The starting design was a 114-residue nanobody (VHH) modelled against a largely helical face of a helicase, of which the target sequence may represent a single domain.

Target sequence: MYIDRNQLFKFLELDLRWPLSVNPGRATGKTFEAINTAYEFAVFKGIQAVYVASGVREMARLEKKYNELQPHVKITTYSMLETYRIGRRFSCIMFDEPSLAIKHGVNGYVSRIARENQCPIIIFGE

Starting nanobody: QVQLVESGGGLVQAEGSLRLSCLVSGDIPSSYSMGWYRQAPGKQREFVARILGPRFIDYADSVRGRFTISKDNSKKTLYLQMGSLQPEDTAVYYCRLMSRGEYWGQGTQVTVSS

The predicted pose of the binder on its target:
């Protein structure tokens, strides 16, 4: 499902605990759109948002590029998220790589995270 | 609460320039984003440019390279410098502030004649 920036924000406001998969198409700036939306939603809710990068190399690149959006947007990896999320509440969690989410059994695992961390989850991908 | 007042719109010929201003008044939150959106007749409101936090700037592809967003914190004012204007830039331009709430100005008309 393709969804623009305003529609994505409105979906997040519904606070659904079922993951929403979105397909931004081939548009350049997919990651930029996701992180910007996460920032605005975190500011709107007053609660940190999380962006889960595809791997450690990409996480490091994004942390450097978006350092000034901290503490509102935490950029992490799938494996680091498991420790970081313990006992935390987030405004939303965004996953950059749907193949990683599929590998870990998307519906069961991601739904558990949504419930435990009390937030909607967006999965960007195909 | 926060109030936003746009100014600087008007009629300009193609390839011309305009500078829009948005004066922010009221209790300004410590964390926010600000930006410009526009709405042409019969179309949905669309994103133009925004500043996230202190200095992250994002532009719509249709205006990148022609428009420059900036802010002056001492004057509590957001700016949009519009250059190389084309008739398709004709719209009502809205200032937006996002924080714990979403705030919009009433808009300023920009009309670009050929």

All structures and changes in binding were predicted computationally, and none was confirmed by measurement. Residues are numbered sequentially along each chain, not by an antibody scheme.

The nanobody met target E40 with all three CDRs: S33 (CDR1) through a hydrogen bond, and R50 (CDR2) and R96 (CDR3) through salt bridges. In CDR2, L52 lay against target N36 and Y39, F56 against target K65, Y66, E68 and L69, and R55 paired with target E68. Binder D58 and framework F47 met target R5, while M98 in CDR3 covered target F9, E40 and F44. A script chose the mutations, and each step was built on and compared with the template, the best design up to that point.

Step 1 placed G101D in CDR3, and predicted affinity decreased relative to the template. G101 had only grazed target F44, and the variant could not be placed reliably on the target. A carboxylate may be poorly suited to the edge of an aromatic ring, although so faint an original contact explains little.

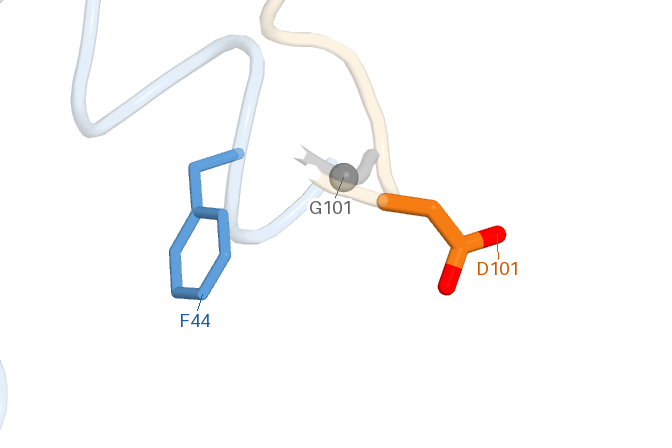
G101D near target F44, with the old side chain in gray, the new one in orange and target residues in blue. Only one of the repeated predictions is pictured each time, with dashes for its possible hydrogen bonds; a bond that most other predictions lack is treated as absent in the text.

In step 2, S33P in CDR1 made the nanobody a much poorer predicted binder than the template. S33 had rested against target E40 and hydrogen-bonded to it, and no dependable binding mode emerged with proline. Proline has no hydrogen-bond donor and constrains the backbone, either of which could have disturbed this contact.

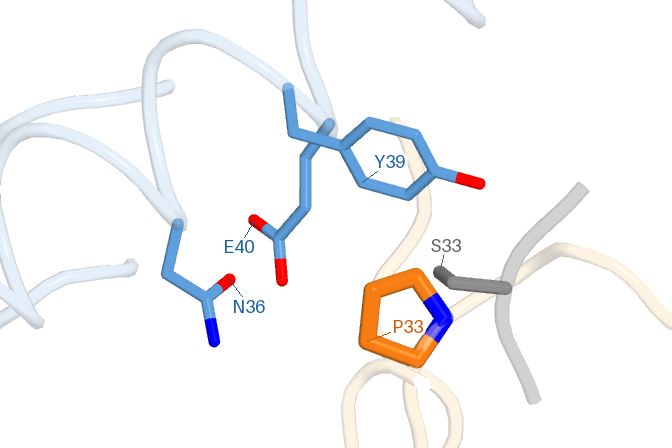
S33P with target N36, Y39 and E40.

In step 3, modelled binding after G101W deteriorated sharply. The glancing contact of G101 with target F44 gave way to an uncertain complex. Tryptophan can stack with phenylalanine in principle, but the largest side chain may not have fitted this part of CDR3.

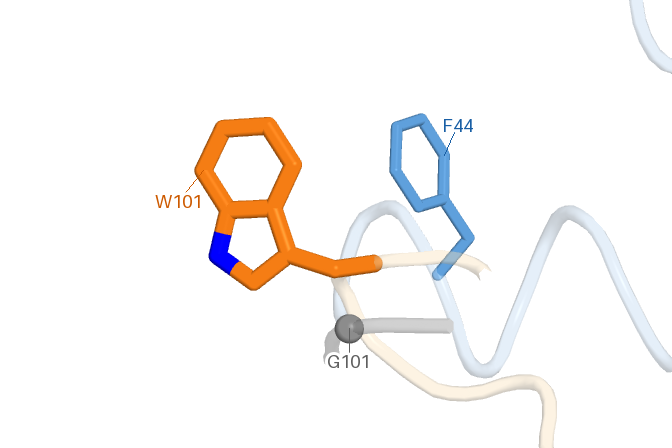
G101W near target F44.

The predicted effect of R96H in CDR3, in step 4, was weaker binding. R96 had formed a salt bridge with target E40, and the histidine variant had no well-defined position. Histidine is shorter and mostly uncharged at neutral pH, so it probably could not maintain that ion pair.

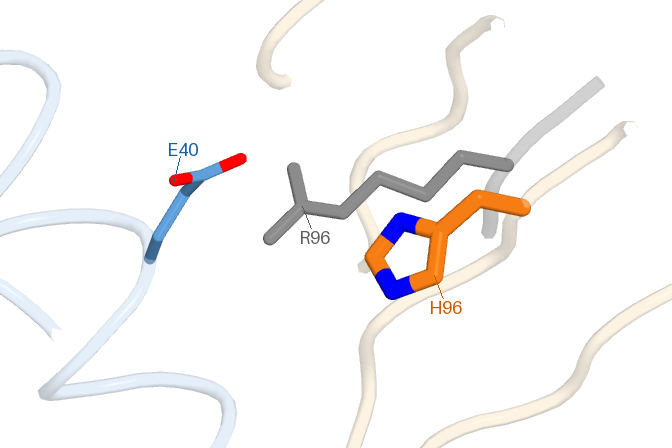
R96H with target E40.

In step 5, the computed affinity of the CDR2 variant R50Y declined steeply from that of the template. R50 had touched target R5 and N36 and formed a salt bridge with target E40, and no trustworthy complex was obtained without it. Tyrosine removed the closeness of two positive charges at R5, but the pairing with E40 apparently mattered more, or the rigid ring fitted badly.

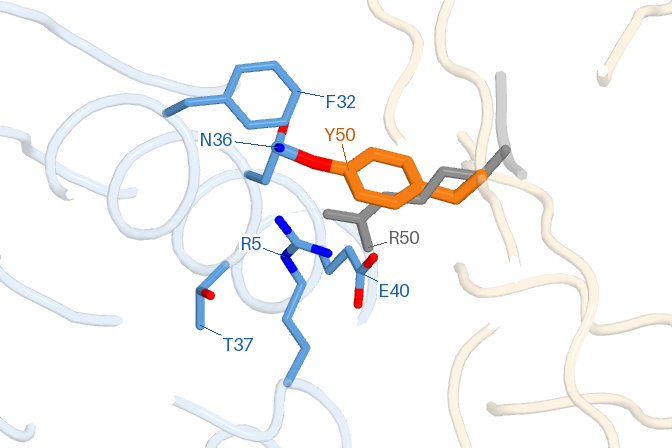
R50Y with target R5, F32, N36, T37 and E40.

Step 6 combined S33H+L52V+D58E, and predicted affinity fell far below that of the template. The original residues had contacted target E40 (S33), N36 and Y39 (L52), and R5, F32 and N36 (D58). The variant's placement was unresolved. An imidazole may have crowded E40, valine may have fallen short of Y39, and glutamate kept the charge but extended its reach. These effects could not be separated.

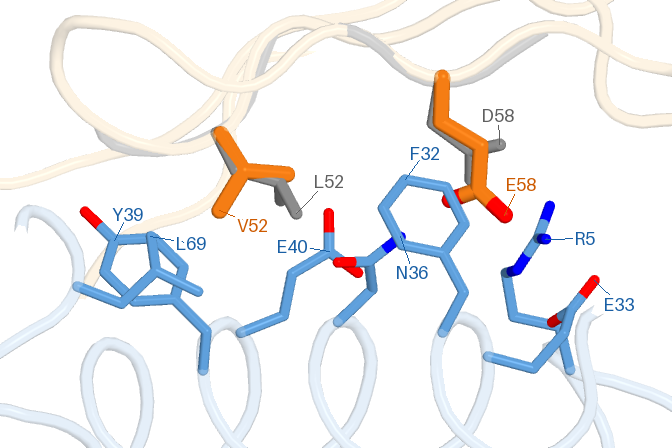
L52V and D58E, overlaid on the template's pose, with target R5, F32, E33, N36, Y39, E40 and L69.

In step 7, S31N+S33I+L52N gave a markedly poorer binder in the prediction. S31 had hydrogen-bonded to target H72, but no contacts could be assigned with confidence in the variant. Isoleucine removed the hydroxyl facing target E40, and N52 put a polar amide where leucine had lain against target Y39. Either was a plausible cause, although no mutation was isolated.

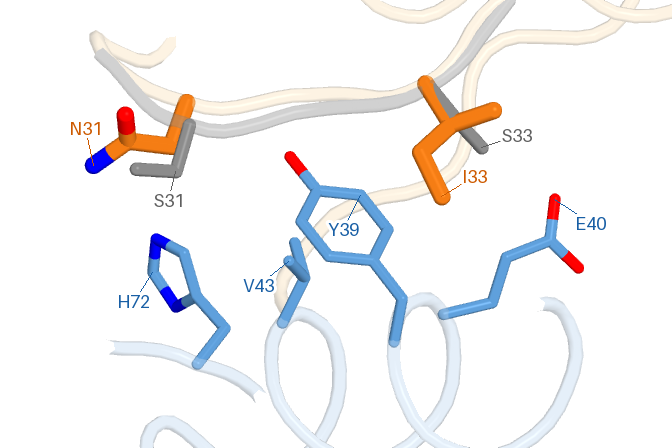
S31N and S33I, overlaid on the template's pose, with target Y39, E40, V43 and H72.

In step 8, computed binding after S33K worsened greatly. The serine's hydrogen bond to target E40 was given up, and no credible arrangement took its place. Lysine complements glutamate in charge, but its long chain probably lacked room at a site already served by binder R50 and R96.

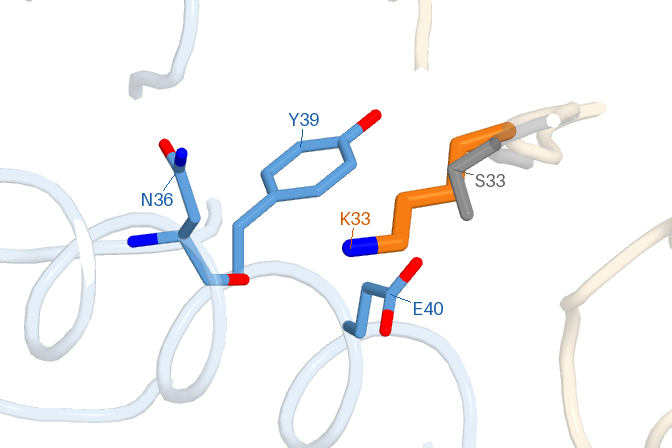
S33K, overlaid on the template's pose, with target N36, Y39 and E40.

The expected effect of S31A+L52I+D58S, in step 9, was stronger binding. A31 still touched target H72 without the hydrogen bond, and I52 kept the contacts with target N36 and Y39. S58 lost the aspartate's salt bridge to target R5 and its contacts with F32 and N36, and hydrogen-bonded to target E33 instead. A neutral hydroxyl may have suited the neighborhood of E33 better than a second carboxylate, but the gain belonged to the set as a whole. This variant became the template.

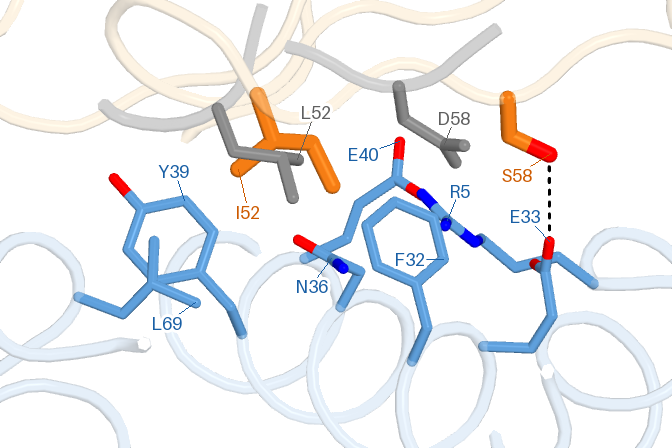
L52I and D58S with target R5, F32, E33, N36, Y39, E40 and L69.

In step 10, the modelled affinity of A31D+R50W+R100N dropped far below that of the new template. A31 had touched target H72, R50 had paired with target E40, and R100 had made a main-chain hydrogen bond with target V43. The variant found no convincing fit. An aromatic residue again displaced R50, as in step 5, and the set also added negative charge and removed positive charge opposite an acidic site. Individual contributions remained unknown.

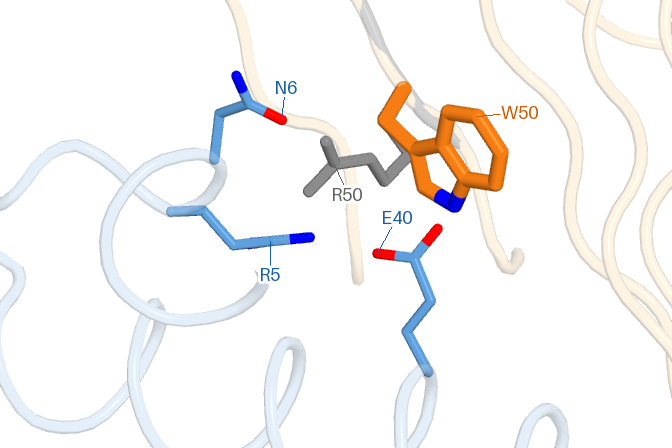
R50W, overlaid on the template's pose, with target R5, N6 and E40.

Step 11 introduced G101V, and predicted affinity increased over the template. Like glycine, valine only brushed target F44, so direct contact did not explain the result. Nearby, main-chain hydrogen bonds from binder S99 to target F44 and from binder R100 to target V43 disappeared. R100 now bonded to the backbone of F44, and binder A31 settled against V43. A modest, uncharged side chain may have adjusted the loop without the charge of aspartate or the bulk of tryptophan. V101 was carried forward.

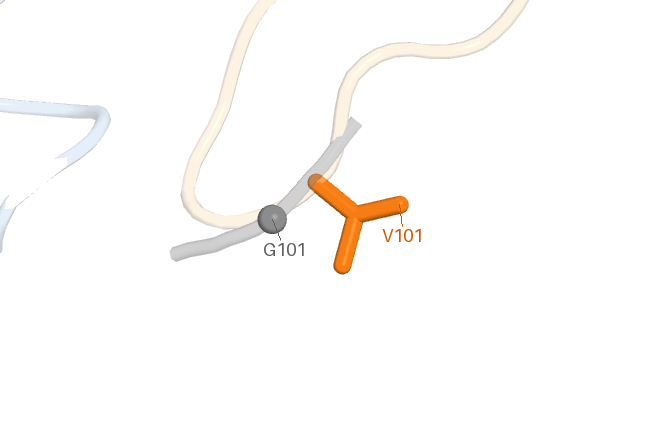
G101V, with no target residue close enough to be drawn.

In step 12, E102R in CDR3 made the nanobody a better predicted binder than the template. E102 had made no persistent contact with the target, whereas R102 formed a salt bridge with target E13. The charge reversal probably turned a residue that E13 would repel into a partner for it, extending the interface. R102 was retained.

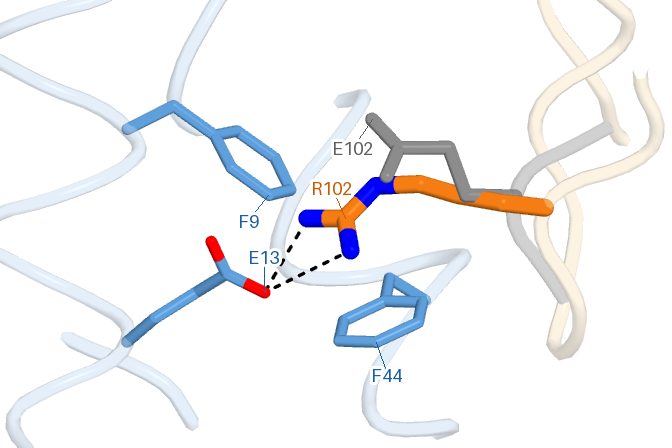
E102R with target F9, E13 and F44.

In step 13, modelled binding after Y32H+S33M+S58L deteriorated substantially. Y32 had only skimmed target Y39 and V43, while S33 and S58 had hydrogen-bonded to target E40 and E33, respectively. The models did not settle on a reliable complex. Replacing both hydroxyls with larger nonpolar groups probably left these carboxylates less well satisfied, though blame could not be assigned to one position.

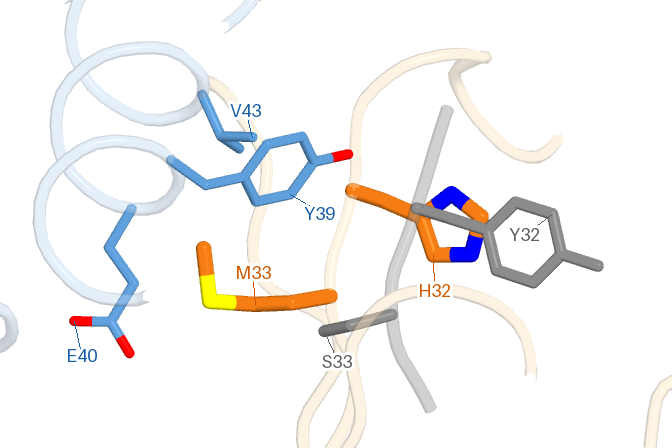
S33M and Y32H with target Y39, E40 and V43.

The computed effect of A31F+F56Q+R96L, in step 14, was much weaker binding. A31 had lain against target V43, and F56 against target F32, Y66, E68 and L69. R96 had paired with target E40 despite lying near the like charge of target R5. The variant's orientation was indeterminate. Loss of the R96 charge echoed step 4, while removing the ring at 56 or adding one at 31 could also have contributed.

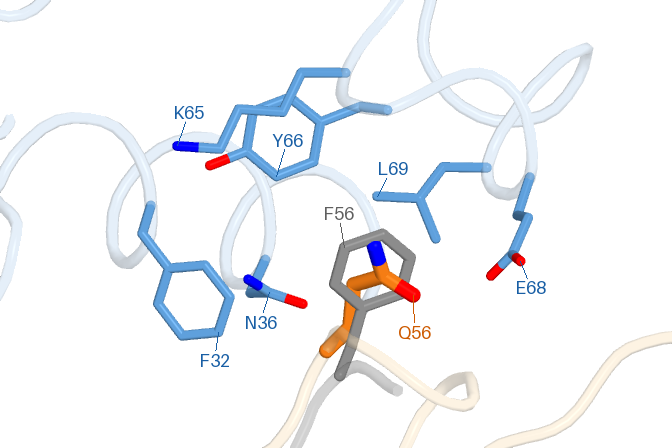
F56Q with target F32, N36, K65, Y66, E68 and L69.

In step 15, the predicted affinity of G53A+F56Y+V101S improved over the template. Y56 preserved the ring contacts with target F32, Y66, E68 and L69 and added a hydrogen bond to the backbone of target K65. Binder R55 also gained one to target N67. A53 and S101 lightly touched target E68 and F44, respectively, where their predecessors had held no steady contact. The tyrosine hydroxyl offered the most direct explanation, but it was not tested alone. All three mutations entered the template.

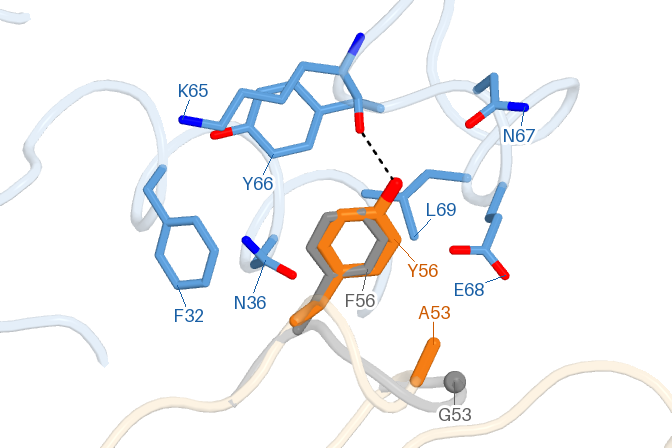
F56Y and G53A with target F32, N36, K65, Y66, N67, E68 and L69.

Step 16 tested S33H alone, and predicted affinity decreased severely relative to the template. The serine had still been hydrogen-bonded to target E40, and the histidine variant could not be positioned with confidence. Since histidine can also donate a hydrogen bond, its size or geometry was the more likely problem.

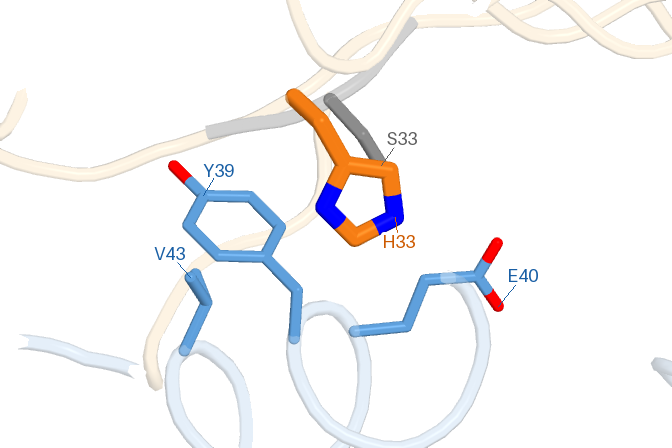
S33H with target Y39, E40 and V43.

The best design overall was that of step 15, which differed from the start by S31A+L52I+G53A+F56Y+D58S+G101S+E102R. It was predicted to bind far better than the starting nanobody, with moderate confidence in the modelled interface.

Final nanobody: QVQLVESGGGLVQAEGSLRLSCLVSGDIPSAYSMGWYRQAPGKQREFVARIIAPRYISYADSVRGRFTISKDNSKKTLYLQMGSLQPEDTAVYYCRLMSRSRYWGQGTQVTVSS

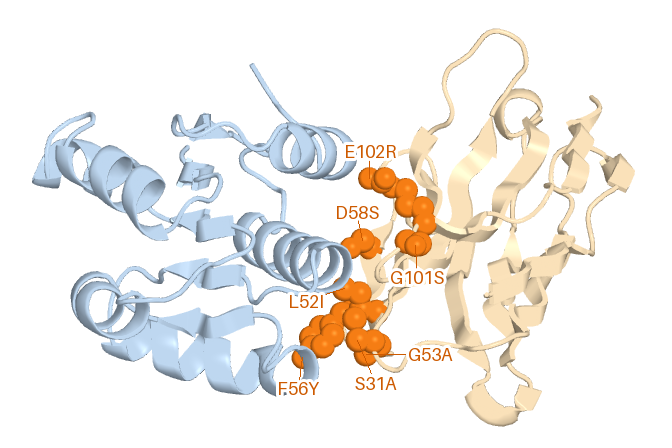
The final complex, with the target in pale blue, the nanobody in pale orange and side chains that differ from the start as orange spheres.

The predictions favored a binder organized around target E40, with a small hydrogen-bonding serine at 33 and arginines at 50 and 96. Further acidic target residues were met by binder R102 (E13), R55 (E68), and S58 together with R50 (E33). The less polar surfaces were matched by an aliphatic residue at 52 against target N36 and Y39, M98 against target F9 and F44, and an aromatic ring at 56 against target F32, Y66 and L69, where tyrosine could also reach the K65 backbone. Support for A31, I52, A53, Y56, S58 and S101 came only from combined mutations, and R55 and M98 were never varied. The models argued against proline or larger side chains at 33, against replacing either arginine facing E40, and against aspartate or tryptophan at 101, where small to medium uncharged residues were accommodated.